# Fitting an antibody Fv to a peptidase M23 domain

This site on a peptidase M23 domain-containing protein from Micrococcales poses a mixed chemical problem. Valines and glycines lie beside charged side chains and exposed backbone, so a binder must cover nonpolar surface without leaving buried polar groups unpaired. All structures and outcomes here are computed, and none has been measured.

Target sequence: MRIPVRRLAAIAAAAALWAWPVAAPHPIARPYLAPAGPYGPGHRGIDIRAPAGAEVRAPADGVVHFAGVVVDRPVLSIDHGGGVLSSYEPVVTTLAEGDVVRRGQVIGTLAAGHCTAGTCLHFGVRVDGRYVSPLLFLGGQPRAVLLPP

Starting Fv: VH: DVQLQESGPSLVKPSQTLSLTCSVTGDSKTSKNLSWIRKFPGNRLEYMGYVFYNGQTYYNPSLKSRISITRDTSKNQYYLDLNSVTTEDTATYYCANYDLDYWGQGTLVTVSA VL: DIVLTQSPATLSVTPGNSVSLSCRASQSIEIELHWYQQKSHESPRLLIKYAFQRVSGIPSRFSGSGSGTDFTLSINSVETEDFGMYFCQQDFSGPRTFGGGTKLEIK

Co-folded model of the target and the binder:
Amino acid sequence: MRIPVRRLAAIAAAAALWAWPVAAPHPIARPYLAPAGPYGPGHRGIDIRAPAGAEVRAPADGVVHFAGVVVDRPVLSIDHGGGVLSSYEPVVTTLAEGDVVRRGQVIGTLAAGHCTAGTCLHFGVRVDGRYVSPLLFLGGQPRAVLLPP
Amino acid sequence: DVQLQESGPSLVKPSQTLSLTCSVTGDSKTSKNLSWIRKFPGNRLEYMGYVFYNGQTYYNPSLKSRISITRDTSKNQYYLDLNSVTTEDTATYYCANYDLDYWGQGTLVTVSA
Amino acid sequence: DIVLTQSPATLSVTPGNSVSLSCRASQSIEIELHWYQQKSHESPRLLIKYAFQRVSGIPSRFSGSGSGTDFTLSINSVETEDFGMYFCQQDFSGPRTFGGGTKLEIK
């Protein structure tokens, strides 16, 4: 399933820049890597370095889509409207599905266990069910947006 | 402890606009984000779209520009408008919260000349 | 759109026996698959969310399993109140979609 160029560009252009979900400094330990196909290898978000226990904040207004444990890690996801969802792991939260969140609101705290050295937040963004680079929303991505046919 | 109730006409003529209201009572925390769903004859369910507390919407592409979902926060009411209906829009229409765990009773709308 | 294919279309069962209902997605939806029951003249009732999480108040004879593309709703020792339609629904990709349903009926 492919996302048209106009839809990706319109989503990025219409939204205000998202806030980073962790406080600066927030170096990227592992960048986004688009998979070759729906089941191919890749990295479906960015891994952001932050201390264990760091506050994780909503990058934009939204509604909690999922809050719970997937396999062995706490996962949180937020629906921002228009088919745009963000995801956060490993994040311990008291929020529940359907809860309202505002840009900048603390949505949980970062748990250990994602990166082999130190702690990281895995931060993902889906548009219409396809993972895209979160930097498209945070403002750190060059204009090289993936162009579907 | 949330209650959702659909209301509106049960019969609409082709080419007209189908307009429904969802009235929400009870705990407003879970009812700030509202979906519309319809069930066709033959038990096929279709998700139509949602409106969020902040006015953001999502519409099923199959409905394109025919659909509008709006809200009146002062009345705790949510509205569905579906333009240019045909007999294929005959269905039972439900409102539900974002998580789809609280549903209204549904209202049958027949589109017929 | 993600197509959810439910099978069988109709399942006849004697109360007390156990059944399994299948839902297959046209692409991976991870665990974002939910199960609903709808009895005649009632609204859909959420049974299982996120493949396996039974909703509060749902009897323990209902359970869900699966991930990716293949999902199962199991009803252990079917009771007479369980007869009706069962739908799966995904919210991994917009638009949200429903399966075509399985009718559970008395044998």

Residues are numbered sequentially along each chain, without an antibody numbering scheme. Each variant is made from and compared with the working design, the best one so far.

## The glycine loop and the strands around target His65

The first variant combines heavy-chain Y58I with light-chain Y50F. Heavy-chain Tyr58 lies against target Gly82 and Gly83, while light-chain Tyr50 touches target Phe66 and Glu97 and hydrogen-bonds to the His65 backbone. The pair is predicted to be severely damaging. The Fv can no longer be placed reliably, so there are no new contacts to interpret. Losing either the flat ring or the hydroxyl could be responsible.

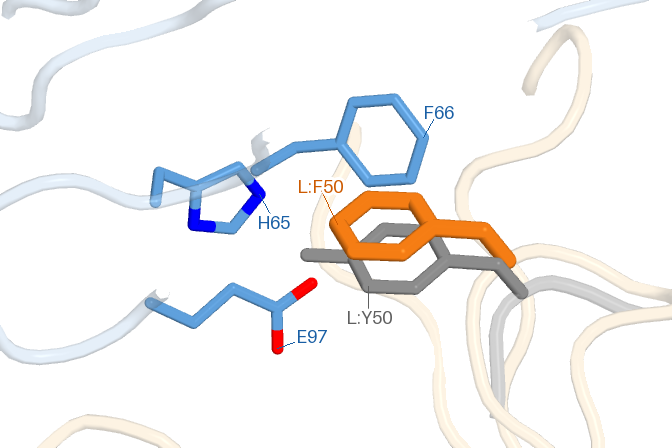
Light-chain Y50F beside target His65, Phe66 and Glu97, with the old side chain gray, the new one orange and target residues blue. Throughout, dashed lines are the polar contacts of just the one model drawn; the text counts only contacts that most of the models share.

Next, heavy-chain Y98W accompanies light-chain S93D. Tyr98 rests against target Val63 and Asp79 and hydrogen-bonds to His65 and Asp79; Ser93 bonds to the backbone of target Asp128. This variant comes out far behind in the prediction, with no dependable binding geometry. Tryptophan may be unable to replace the tyrosine's hydrogen bonds, or the new aspartate may repel Asp128.

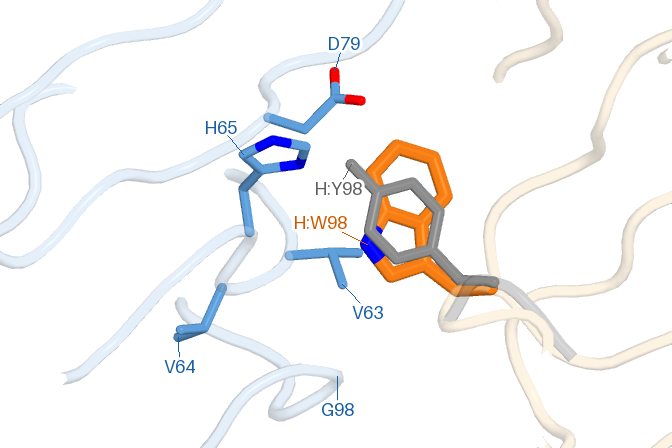
Heavy-chain Y98W, overlaid on the earlier design's pose, with target Val63, Val64, His65, Asp79 and Gly98.

## The edges near target Asp61, Val70 and Gly83

Heavy-chain N54Y replaces a CDR-H2 asparagine that only grazes target Asp61. On its own, it is predicted to be very harmful. The modelled complex becomes uncertain, which so faint an original contact does not explain. Perhaps the loop needs asparagine for its shape or lacks room for a ring.

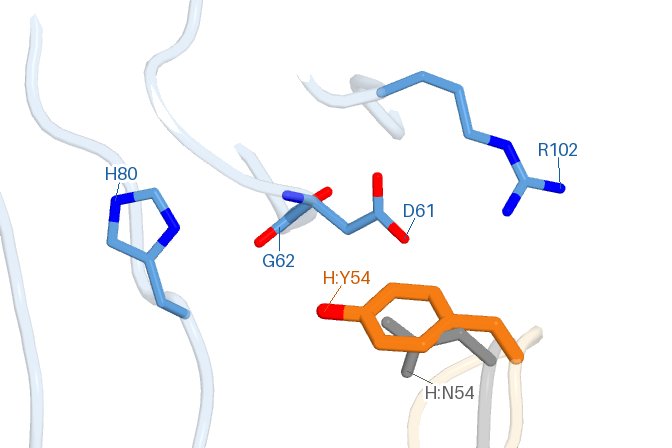
Heavy-chain N54Y near target Asp61, Gly62, His80 and Arg102.

In CDR-L1, light-chain I31F changes a residue that leans on target Val70. The substitution is predicted to be helpful and enters the working design. Phe31 meets the same valine. The ring may fit somewhat better in this setting, but the contacts alone do not account for the gain.

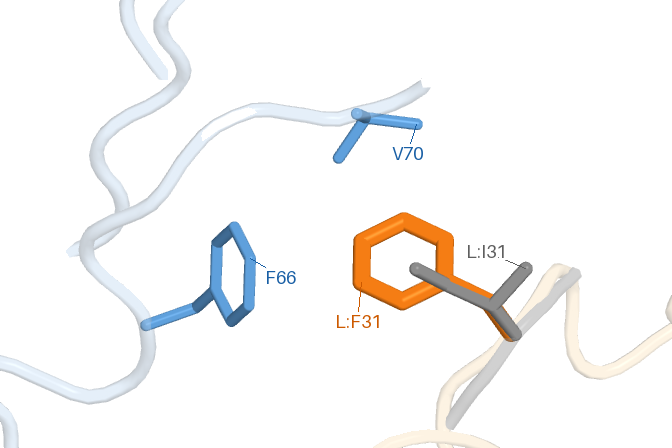
Light-chain I31F with target Phe66 and Val70.

Heavy-chain Y58W and light-chain F31L then alter the rings touching target Gly82 and Gly83 on one side and Val70 on the other. In the prediction, the variant falls far behind. No trustworthy arrangement of the complex emerges. Tryptophan may be too bulky for the glycine loop, although leucine's share cannot be separated out.

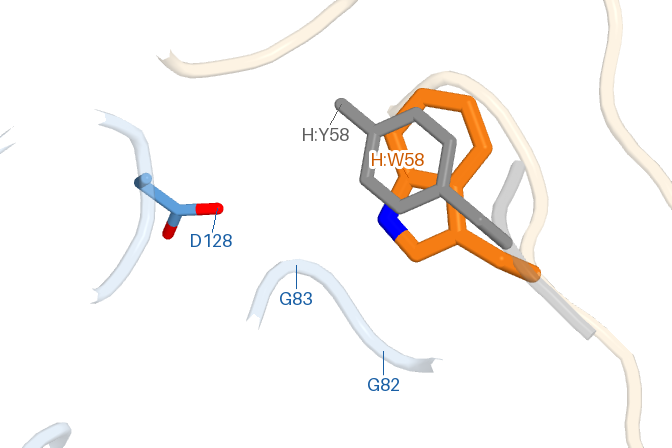
Heavy-chain Y58W, superimposed on the earlier design's pose, with target Gly82, Gly83 and Asp128.

## The surface from target His80 to Glu97 and Phe66

Heavy-chain F52L comes with heavy-chain D99N. Phe52 covers target Val63, Asp79 and Gly81, and Asp99 of CDR-H3 sits against target Glu97. Together they are predicted to be harmless but no improvement, so the working design stands. Leu52 keeps only the Val63 contact, while Asn99 adds a hydrogen bond to the Glu97 backbone. Heavy-chain Tyr53 also trades its contact with target Val63 for one with Gly62. A loss at one position may offset a gain at the other.

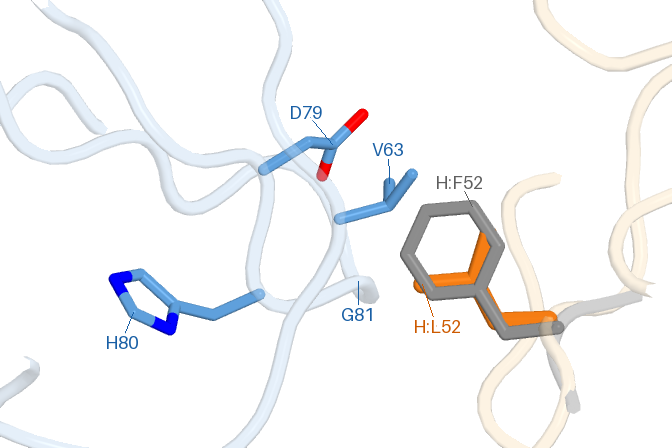
Heavy-chain F52L against target Val63, Asp79, His80 and Gly81.

The next variant carries heavy-chain Q56N and light-chain D91S. Gln56 only brushes target His80 and Gly81; Asp91 touches target His65 and bonds to it through its own backbone. The variant comes out ahead in the prediction, and both substitutions are kept. Asn56 now hydrogen-bonds to the His80 backbone, and Ser91 retains the backbone bond while giving up the packing contact. The benefit could come from the new bond, from removing a partly buried charge, or from both.

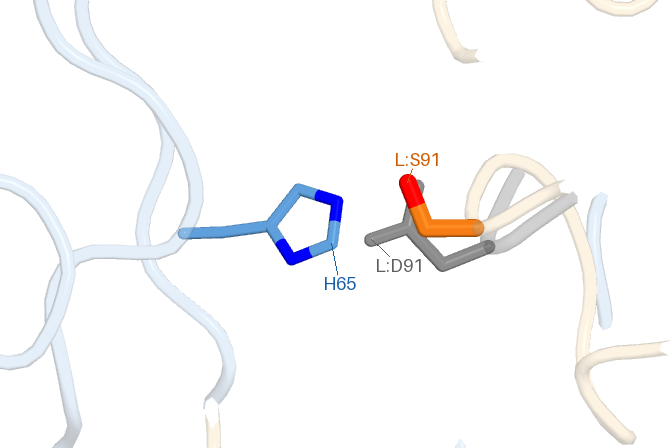
Light-chain D91S next to target His65.

Heavy-chain D99L and light-chain S93A replace the aspartate beside target Glu97 and the serine bonded to the target Asp128 backbone. This combination is predicted to be advantageous, and both are carried forward. Leu99 spans target Glu97 and Gly98, whereas Ala93 has only glancing contact with Asp128 and Gly129. Removing an acid from beside another acid plausibly outweighs the lost hydrogen bond, though neither substitution is tested alone.

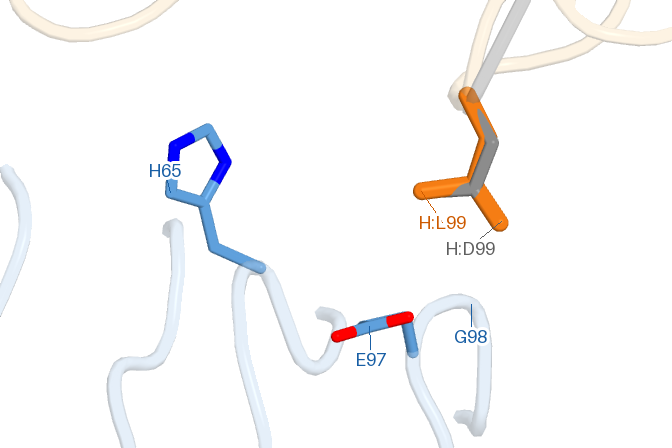
Heavy-chain D99L with target His65, Glu97 and Gly98.

Light-chain F31I restores the starting residue where phenylalanine touches target Val70. The prediction is about level, and Phe31 stays. Ile31 now contacts target Phe66 instead, which may compensate. The ring's earlier advantage seems to depend on the rest of the design.

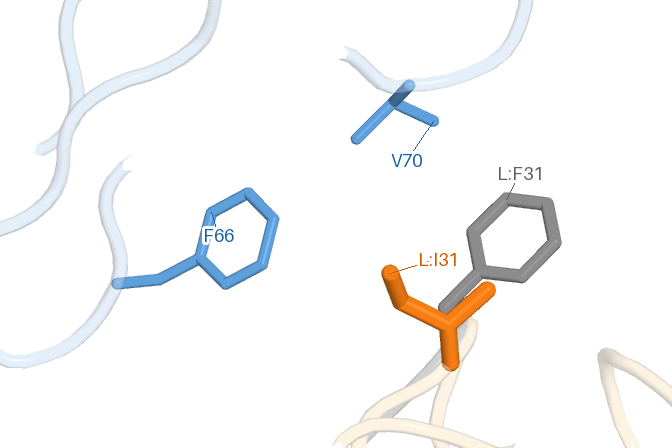
Light-chain F31I with target Phe66 and Val70.

Heavy-chain L99M exchanges the leucine lying over target Glu97 and Gly98. It is predicted to be tolerated, without a gain, and the working design keeps leucine. Methionine reaches the same residues, and heavy-chain Lys32 picks up a contact with target Val100. Either medium-sized nonpolar side chain appears to suit this spot.

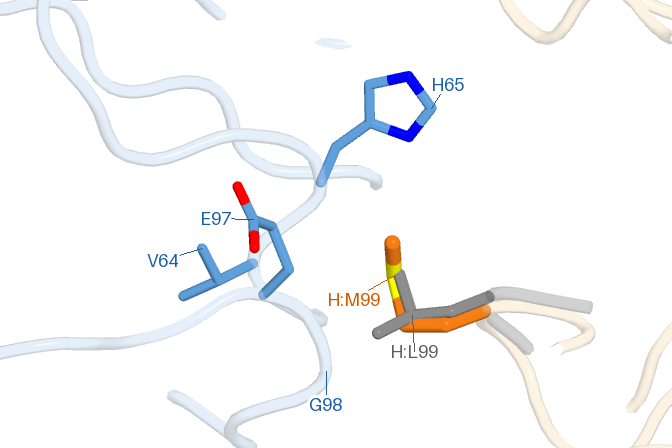
Heavy-chain L99M beside target Val64, His65, Glu97 and Gly98.

## Tyrosines along the target backbone

Heavy-chain Y58F and light-chain Y50F each remove a hydroxyl. The heavy-chain ring lies on target Gly82 and Gly83; the light-chain tyrosine touches Phe66 and Glu97 and bonds to the His65 backbone. The pair is predicted to be harmless, but offers no advantage and is not adopted. Both rings keep their neighbors, and the bond to His65 disappears. Since Y50F is tolerated here, Y58I becomes the likelier cause of the first variant's result, although the surrounding design has changed.

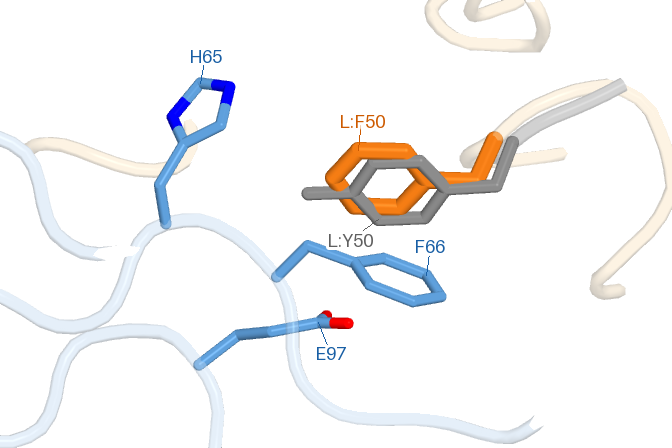
Light-chain Y50F with target His65, Phe66 and Glu97.

Heavy-chain Y53F is paired with heavy-chain N56V. Tyr53 bonds to the backbones of target Gly62 and Val101 and touches Val63, Val100 and Arg102, while Asn56 bonds to the His80 backbone. The variant comes out roughly even in the prediction, leaving the working design unchanged. Those hydrogen bonds vanish, but Phe53 keeps its packing and extends it to Gly62, and Val56 meets target Gly81. Such bonds may bring little net benefit when water can satisfy the same groups.

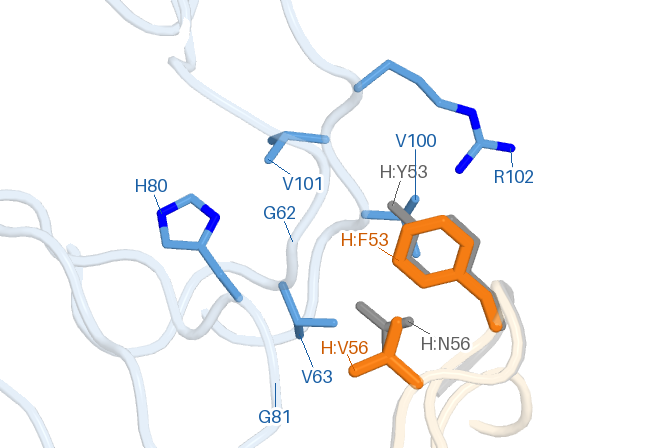
Heavy-chain Y53F and N56V among target Gly62, Val63, His80, Gly81, Val100, Val101 and Arg102.

## Around target Val63, Asp79 and Arg126

Heavy-chain N56W and Y98V replace the asparagine bonded to the target His80 backbone and the tyrosine that covers Val63 and links His65 with Asp79. The result is predicted to be highly damaging. Trp56 lies against target Asp61 and His80, but Val98 makes no lasting contact, and heavy-chain Tyr50 loses its packing against Asp79. Valine is probably too short to do the tyrosine's job, though tryptophan may add to the harm.

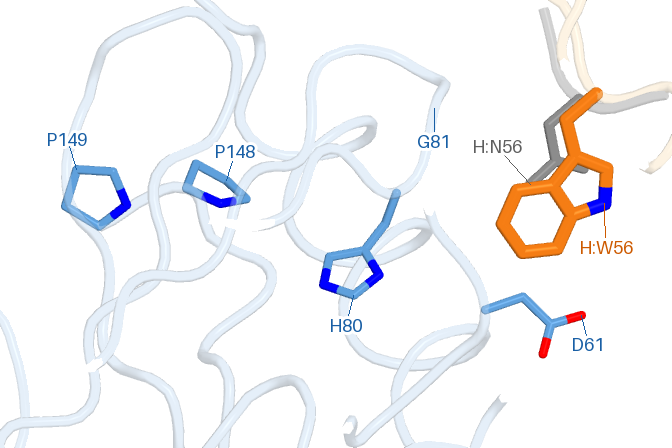
Heavy-chain N56W near target Asp61, His80, Gly81, Pro148 and Pro149.

Heavy-chain N33Y and L99F introduce rings where Asn33 of CDR-H1 skims target Val63, Gly98 and Val100 and Leu99 covers Glu97 and Gly98. This variant comes out behind in the prediction. Tyr33 presses against Val63 and Gly98 and bonds to the Gly98 backbone, and Phe99 additionally reaches target His65. However, heavy-chain Tyr50 loses its packing against target Asp79, and Tyr53 loses its Gly62 bond and Val63 contact. The added bulk may make new contacts at the cost of unseating CDR-H2.

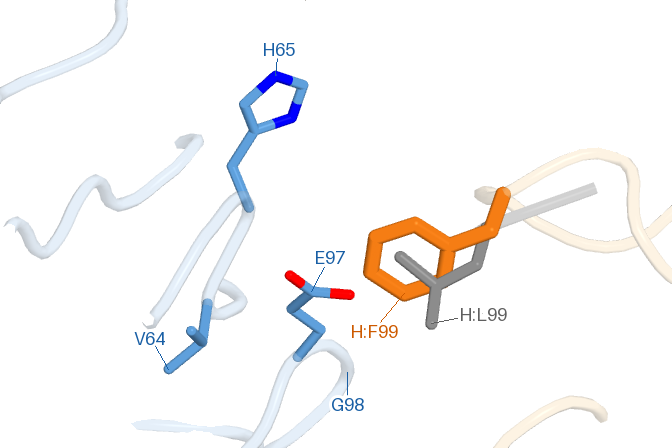
Heavy-chain L99F with target Val64, His65, Glu97 and Gly98.

Heavy-chain F52W is combined with light-chain F92E. Phe52 spans target Val63, Asp79, His80 and Gly81; Phe92 lies against target Arg126 and Gly129, with its backbone bonded to the arginine. The pair is predicted to be very harmful. Trp52 keeps the same partners, and Glu92 still touches Gly129 but trades its other contacts for a salt bridge to Arg126, which light-chain Glu30 also gains. Meanwhile, heavy-chain Tyr50 loses its hold on Asp79 and Gly81, hydrogen bond included. The larger ring may displace that tyrosine, or exposed salt bridges may be a poor exchange for aromatic packing.

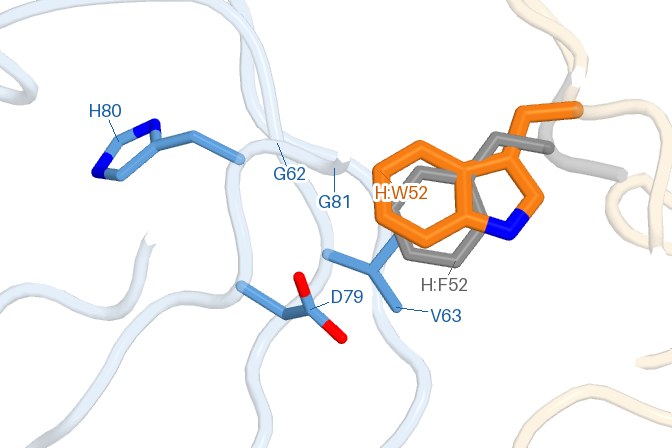
Heavy-chain F52W against target Gly62, Val63, Asp79, His80 and Gly81.

## The whole interface

The best design carries heavy-chain Q56N and D99L with light-chain I31F, D91S and S93A. It comes out far ahead of the starting Fv in the prediction, and its interface is modelled with confidence.

Final Fv: VH: DVQLQESGPSLVKPSQTLSLTCSVTGDSKTSKNLSWIRKFPGNRLEYMGYVFYNGNTYYNPSLKSRISITRDTSKNQYYLDLNSVTTEDTATYYCANYLLDYWGQGTLVTVSA VL: DIVLTQSPATLSVTPGNSVSLSCRASQSIEFELHWYQQKSHESPRLLIKYAFQRVSGIPSRFSGSGSGTDFTLSINSVETEDFGMYFCQQSFAGPRTFGGGTKLEIK

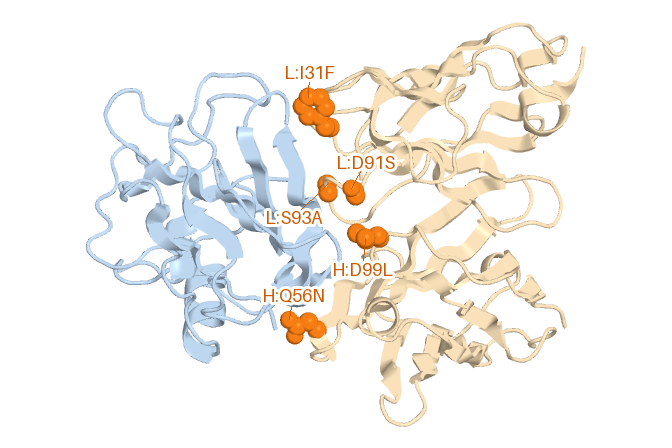
The final complex, with the target pale blue, the binder pale orange and side chains that differ from the start as orange spheres.

The predictions favor an aromatic heavy-chain surface over target Val63 and the stretch from Asp79 to Gly83. Heavy-chain Tyr98 and Tyr50 both hydrogen-bond to Asp79, and Tyr98 also bonds to His65. Heavy-chain positions 53 and 58 accept tyrosine or phenylalanine, 52 phenylalanine or leucine, and 56 a compact residue such as asparagine or valine. Beside target Glu97, heavy-chain position 99 fares best with leucine or methionine.

On the light chain, the favored design has a hydrophobic residue at 31, rings at 50 and 92, and small uncharged residues at 91 and 93. Light-chain Glu30, Glu32 and Lys49 pair with target Arg44, Arg126 and Glu97, respectively.

The predictions argue against tyrosine at heavy-chain 54. Less certainly, because the substitutions come in pairs, they also disfavor replacing heavy-chain Tyr98, removing the ring at heavy-chain 58, adding bulky rings at heavy-chain 33, 52, 56, 58 or 99, and placing acids at light-chain 92 or 93. Several hydrogen bonds to the target backbone appear dispensable, whereas every variant that loosens heavy-chain Tyr50 from target Asp79 is predicted to fare worse, whatever contacts it adds.